Designing a minibinder for a Streptomyces acyl carrier protein

The surface this binder covers is a mostly helical patch on the acyl carrier protein of Streptomyces sp. CB03238, where hydrophobic side chains lie among acidic ones. The binder, 94 residues long, meets it with helices 1 and 3.

Target: MSAAPAGATWSRRERPAPDNLDTPLSDGSSQMTASDITDSRPGTAAGAAAAKAANLELMASLIAEITGLPKNAVVPEADLVDDLYIDSVAKIELMVACETRFGVQIPDEVVNELRDVEAVLDYLAEHKAAS

Starting binder: DDDDDRRARRRVVMLLRRFLRKIEDDDDLDYDEDDEDFLRDIVEQFQAILDENPNAEVRDYIARILQRFANFARRHVRHSEFVRSFMELLSEIL

Folding the sequences together gives this model.
């Protein structure tokens, strides 16, 4: 039963990379068709979206504490300077808080390139596995 | 508790903003007696924060903030001795 190819381009049907040793517990290429198989691996698009939403919630709490703004002002497209009024010192405070709460390192040369909330969230998602 | 730590962090940020304003607005920082008095006053206020909040979390937070602030402040290269003196004084109380 060759079930894996159909829907492989979907996040639900992502086929494993070579180092995915065809784990015996899933053996999904044998017992589950690509059209019927749900790929629930933590690295799927659904898992990434859930992690981003959880990070946004924590980020909103950190920014609200630092700025005094309500948490609902902290949306992914919000510019740190123009929308959230985060000056250079507040940004430093935010970056230290992010390193502490998310367990990542944010190099100083990266900080100046993080212009909005989504840029910070994307950085956190990209680097939590590296730490 | 969390309220005490939050107040300490806010005071740290306020002091850093005061320091940054000094180095951004003052072109004649020759590290003279007035500059030393400014540094001493700021360091004394940091010491007061540490005395009021003796836990290691506040000290670690201050150390991490100051390390990152020092890297940011190096953009003010003409004041590098002043920034270095500030960080040295703070490290003695941390």
């Amino acid at each position: 039963m060759s079930a894996a190819p159909a829907g492989a381009t979907w996040s639900r049907r992502e086929r494993p990379a070579p180092d995915n040793l065809d784990t015996p517990l899933s053996d999904g290429s044998s017992q589950m068709t690509a059209s019927d198989i749900t790929d629930s691996r933590p690295g799927t698009a659904a898992g990434a979206a859930a992690a981003k939403a959880a990070n946004l919630e924590l980020m909103a709490s950190l920014i609200a504490e630092i700025t005094g703004l309500p948490k609902n002002a902290v949306v992914p497209e919000a510019d740190l300077v123009d929308d959230l009024y985060i000056d250079s010192v507040a940004k430093i405070e935010l970056m230290v808080a992010c390193e502490t709460r998310f367990g990542v390192q944010i190099p100083d040369e990266v900080v100046n390139e993080l212009r909005d909330v989504e840029a910070v969230l994307d950085y956190l998602a990209e680097h939590k596995a590296a730490s | 508790d969390d309220d005490d730590d939050r107040r300490a962090r806010r005071r740290v940020v306020m002091l850093l903003r005061r320091f940054l304003r000094k180095i951004e607005d003052d072109d004649d920082l020759d590290y003279d007696e007035d500059d030393e008095d400014f540094l001493r006053d700021i360091v004394e206020q940091f010491q007061a924060i540490l005395d009021e909040n003796p836990n290691a979390e506040v000290r670690d937070y201050i150390a991490r903030i100051l390390q990152r602030f020092a890297n940011f402040a190096r953009r003010h290269v003409r004041h590098s001795e002043f920034v270095r003196s500030f960080m040295e004084l703070l490290s003695e109380i941390l």

At the outset, helix 1 lies against the target's E65, D87, V89 and E93, while helix 3 runs over target residues from S88 to D108. Nothing here is measured: the complexes are predicted, and effects on binding are computed from their interfaces. Each variant is compared with the working design, the best one so far. Mutations are always in the binder.

1. What happens when R10N and R17L in helix 1 are combined with R64N in helix 3? Prediction: the variant ranks far worse, with no reliable placement on the target. R17 had formed a salt bridge with the target's D87 and rested against V89, R64 lay on V96, and R10 only grazed E65. Removing positive charge opposite an acidic surface may hurt, but the mutations cannot be judged separately.

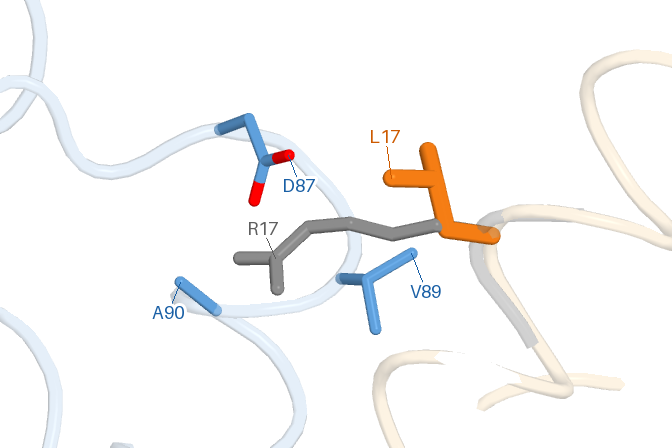
R17L near the target's D87, V89 and A90, overlaid on the earlier pose, with the old side chain gray, the new one orange and target residues blue. Dashes in these pictures mark polar contacts in a single prediction; some don't hold up in repeat predictions, and the text doesn't count them.

2. How does R64F fare alone? Prediction: it is a far poorer predicted binder, and its position on the target is uncertain. Phenylalanine might seem a natural partner for the target's V96, which R64 leans on. But E99 is also nearby, so a flexible, positive side chain may suit this spot better than a rigid ring.

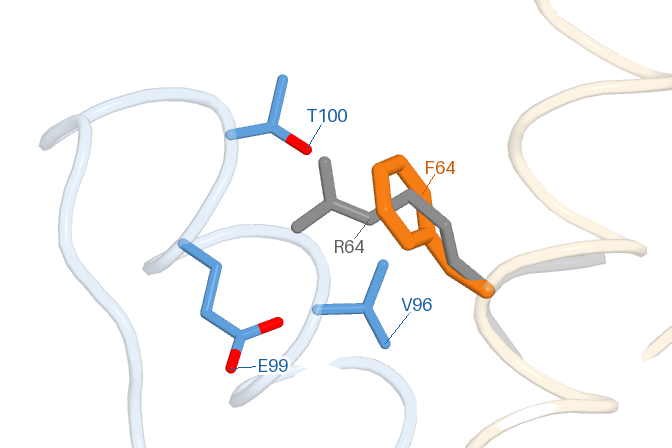
R64F overlaid on the earlier pose, by the target's V96, E99 and T100.

3. What do I65F, R68Q and F69W do together in helix 3? Prediction: the variant ranks far worse and yields no dependable complex. I65 and F69 both met the target's I92, while R68 formed salt bridges with E99 and D108 and a hydrogen bond to the I106 backbone. Crowding by larger rings and the loss of charge are both plausible causes.

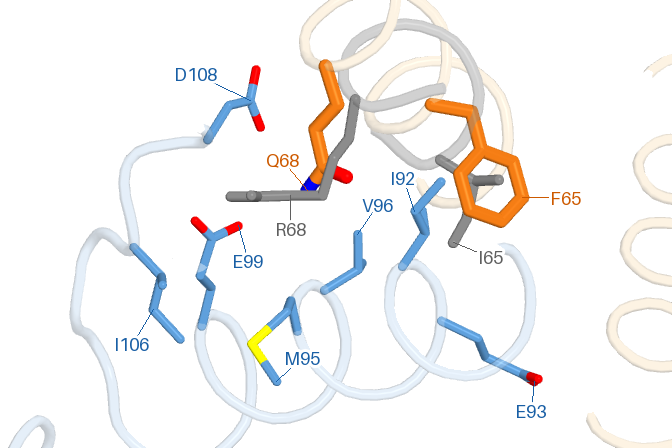
R68Q and I65F overlaid on the earlier pose, with the target's I92, V96, E99 and D108.

4. What about R17M, F69Q and R75M? Prediction: this is a much poorer predicted binder, with no trustworthy pose. Methionine cannot reproduce R17's salt bridge to the target's D87, and glutamine puts a polar group where F69 covered I92. R75 only brushed N112. No single mutation can be blamed.

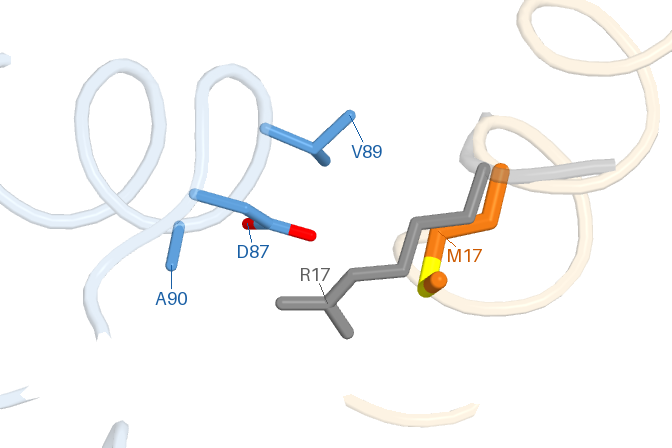
R17M overlaid on the earlier pose, near the target's D87, V89 and A90.

5. How does the binder respond to L20F in helix 1? Prediction: it ranks far worse and cannot be placed with confidence. L20 made only glancing contact with the target's S88 and V89, so lost contacts explain little. The ring may not fit, either at the interface or among the binder's own helices.

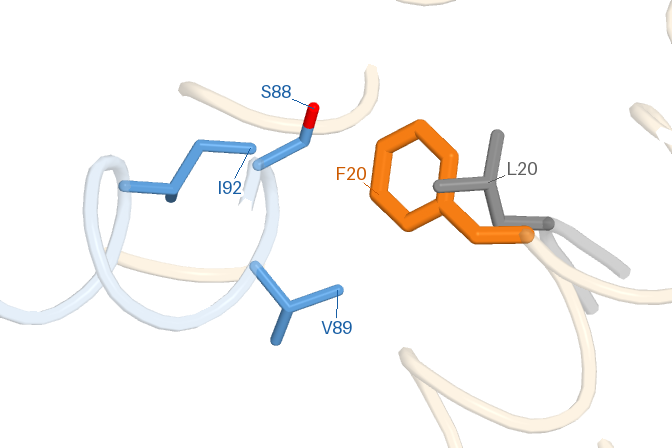
L20F with the target's S88, V89 and I92.

6. What does a single hydroxyl, added by F69Y, change? Prediction: the variant ranks far worse, with no well-defined binding arrangement. F69 sits against the target's hydrophobic I92. Burying a hydroxyl without a hydrogen-bond partner is costly, which may be the difficulty here.

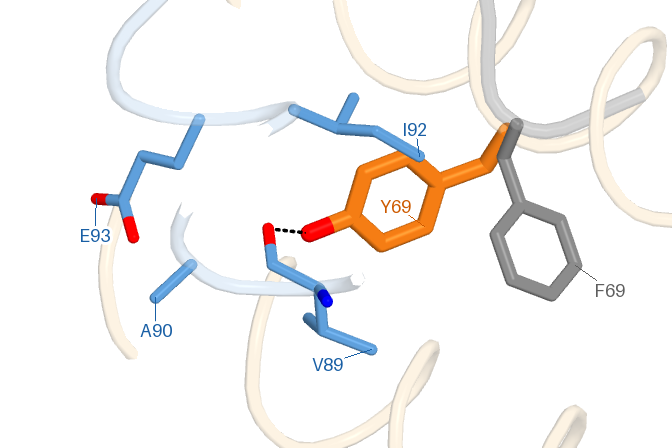
F69Y with the target's V89, I92 and E93.

7. Where does R68K leave the design? Prediction: it ranks about the same, and the working design is unchanged. Lysine keeps the salt bridges to the target's E99 and D108, the hydrogen bond to the I106 backbone, and the contacts with I92 and M95. It also touches V96, and the binder's R6 gains a salt bridge to E65. Either long, positive side chain appears to serve.

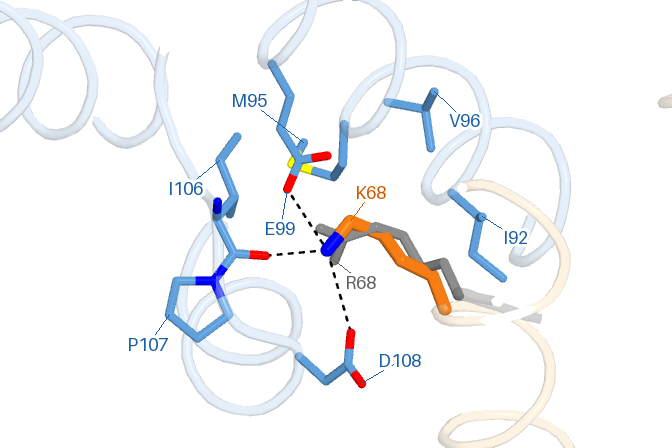
R68K among the target's I92, M95, E99, I106 and D108.

8. And the same exchange in helix 1, R17K? Prediction: this is a poorer predicted binder. Lysine still lies against the target's V89 but loses the salt bridge to D87. Charge alone is evidently not enough, probably because the side chain must also reach D87 with suitable geometry.

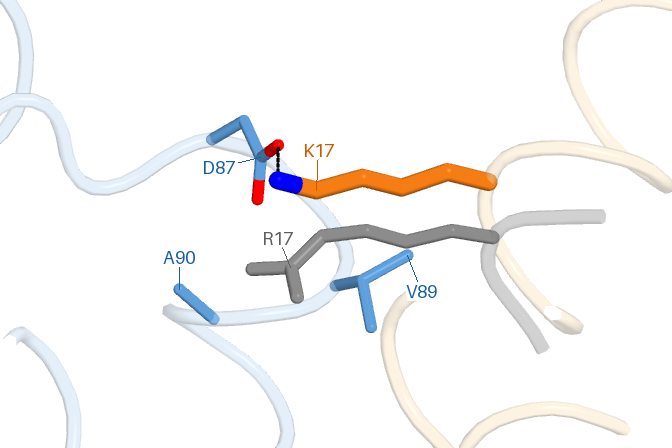
R17K beside the target's D87, V89 and A90.

9. What follows from V13R in helix 1? Prediction: the variant ranks better and becomes the working design. Arginine keeps valine's contacts with the target's V89 and E93, extends to I66, and forms a salt bridge with E93. Its hydrocarbon stem and charged tip suit this mixed surface. That apparently outweighs losses in helix 3, where I65 leaves the target's I92, R68 leaves M95, and N71 drops its hydrogen bond to D108.

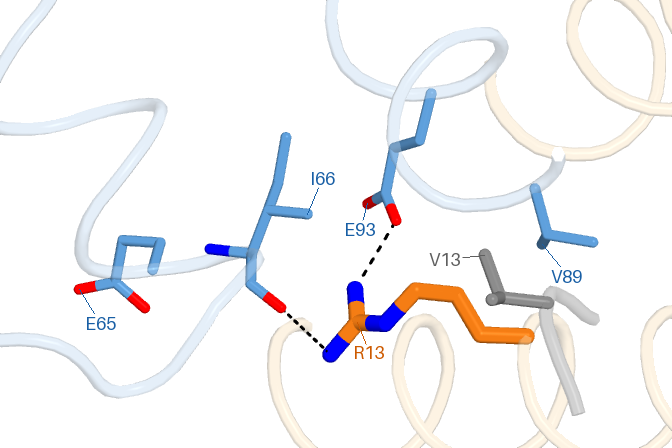
V13R with the target's E65, I66, V89 and E93.

10. How do R6L, R13E and I65L perform together? Prediction: they make a far poorer predicted binder, with no credible pose. R6 and R13 had salt bridges to the target's E65 and E93, respectively, and I65 touched E93 and V96. A glutamate facing E93 should be repelled, though its effect is not isolated here.

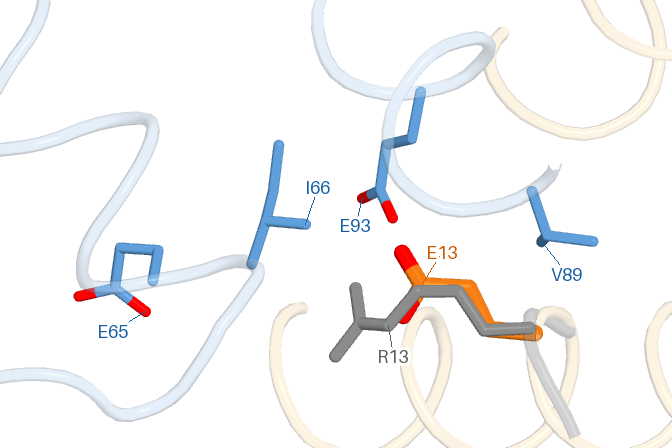
R13E overlaid on the earlier pose, near the target's E65, I66, V89 and E93.

11. What is the effect of N71Y in helix 3? Prediction: the design ranks worse. N71 now only skims the target's D108, whereas tyrosine presses against it. More contact need not help: a bulky ring is probably a poor neighbour for a carboxylate that prefers water or polar partners.

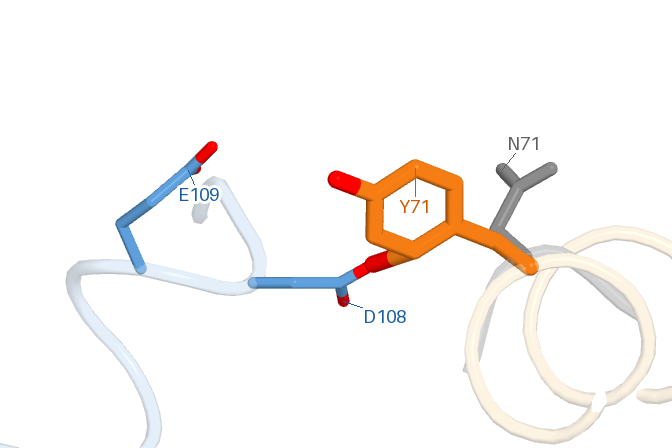
N71Y by the target's D108 and E109, with the old binder overlaid on the new pose.

12. How does R17H compare? Prediction: its rank is essentially unchanged, so R17 stays. Histidine replaces the salt bridge to the target's D87 with a hydrogen bond and still touches V89. Meanwhile, the binder's R13 loses packing against V89 and E93, and Y61 against E93. Set beside R17K, this suggests that engaging D87 matters more than carrying a charge.

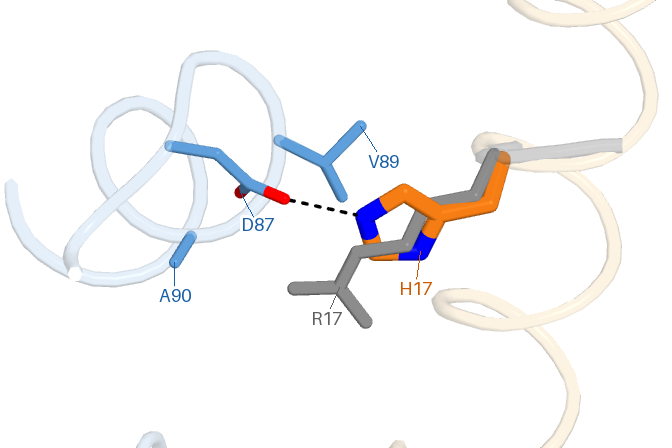
R17H beside the target's D87, V89 and A90.

13. What comes of swapping isomers with L16I in helix 1? Prediction: the variant ranks far worse. Both side chains contact the target's V89; elsewhere, the binder's R68 regains M95 and R6 loses its packing against E65. These small changes do not explain so large a drop. Isoleucine branches close to the backbone, which may disturb the helix or its fit.

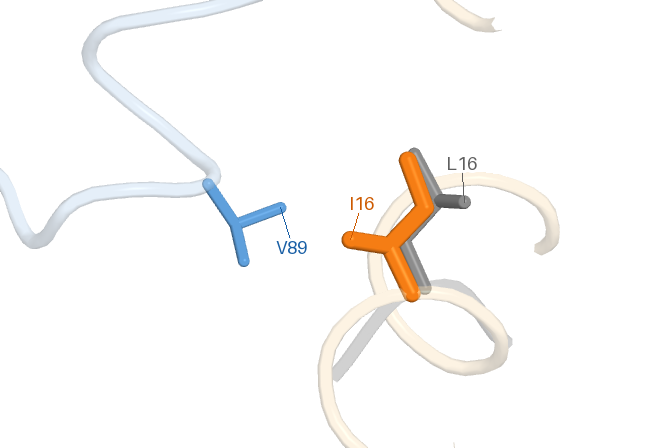
L16I next to the target's V89.

14. What does the charge reversal E57R in helix 3 bring? Prediction: it gives a better predicted binder and is carried forward. Neither side chain touches the target consistently, although the binder settles into a different position. Direct contacts at this site offer no explanation, but a more positive binder may be drawn toward the acidic target at longer range.

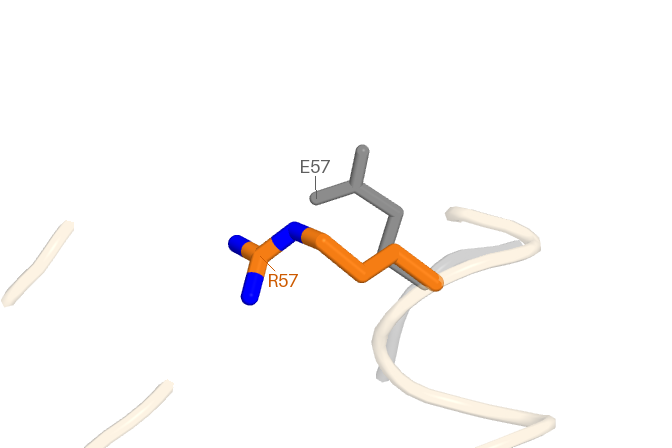
E57R, with no target residue close enough to be drawn.

15. What if R13I puts a hydrophobic residue back at position 13? Prediction: the variant ranks worse. Isoleucine still meets the target's V89 and E93 but gives up I66 and the salt bridge to E93. The binder moves, and E93 also loses a salt bridge from R9 and contact with Y61. As with valine, a short, neutral side chain seems to leave this site underused.

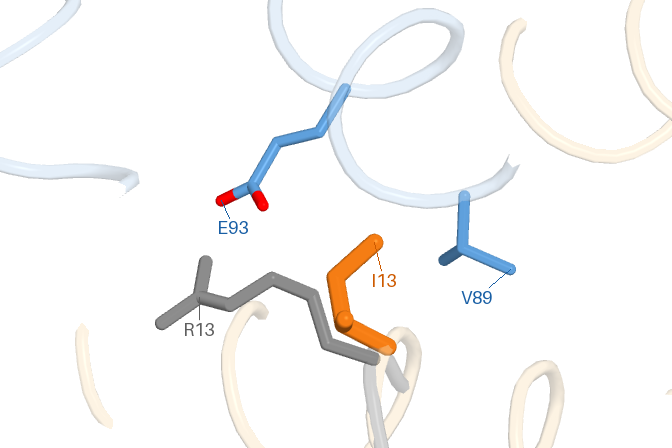
R13I by the target's V89 and E93, with the old binder overlaid on the new pose.

16. How do Y61F and I65V in helix 3 fare with F82L in helix 4? Prediction: the variant ranks better and becomes the working design. F61 still rests on the target's E93, without tyrosine's hydrogen bond to it or its contacts with V96 and A97. V65 keeps V96 but leaves E93, and position 82 has no persistent target contact before or after. The binder repositions, and R6 loses its salt bridge to E65. Smaller side chains may seat it more comfortably, but the contacts do not explain the gain, and no mutation can take sole credit.

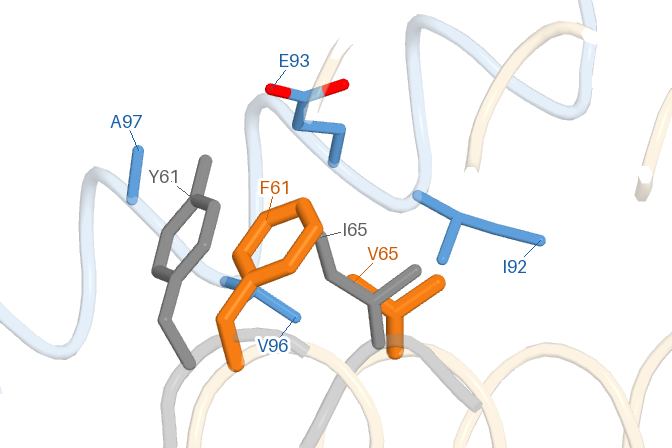
I65V and Y61F with the target's I92, E93, V96 and A97.

The best design overall carries V13R, E57R, Y61F, I65V and F82L. It ranks far better than the starting binder, and its interface is predicted with confidence.

Final binder: DDDDDRRARRRVRMLLRRFLRKIEDDDDLDYDEDDEDFLRDIVEQFQAILDENPNARVRDFIARVLQRFANFARRHVRHSELVRSFMELLSEIL

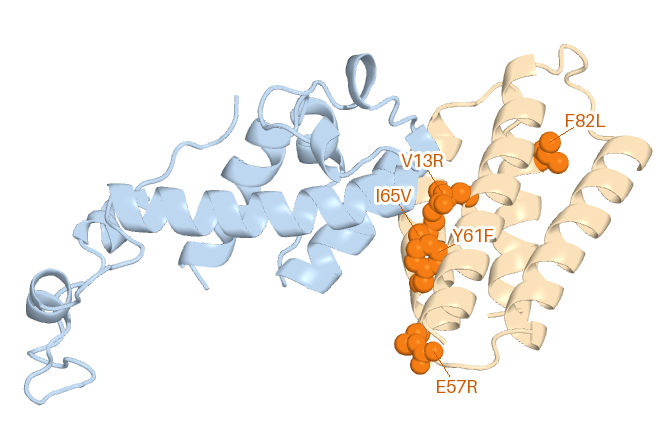
The final complex, with the target pale blue, the binder pale orange and side chains that differ from the start as orange spheres.

What does this target want from a binder? The predictions favor hydrophobic cover for the target's V89, I92 and V96, bordered by partners for its acidic residues. In helix 1, that means leucine at 16 against V89, arginine at 13 reaching I66 and E93, and arginine or histidine at 17 engaging D87, while R9 pairs with E65. In helix 3, F69 and F72 cover the target's I92, R64 and V65 meet V96, and arginine or lysine at 68 links E99 and D108. Arginine is also favored over glutamate at 57, while F61, V65 and L82 are supported only as a set.

The predictions argue against new aromatic rings at binder positions 20, 64 and 71, tyrosine at 69, isoleucine at 16, lysine at 17, and short hydrophobic residues at 13. Even conservative swaps can be costly in these models, so each side chain needs to match its site in shape as well as chemistry.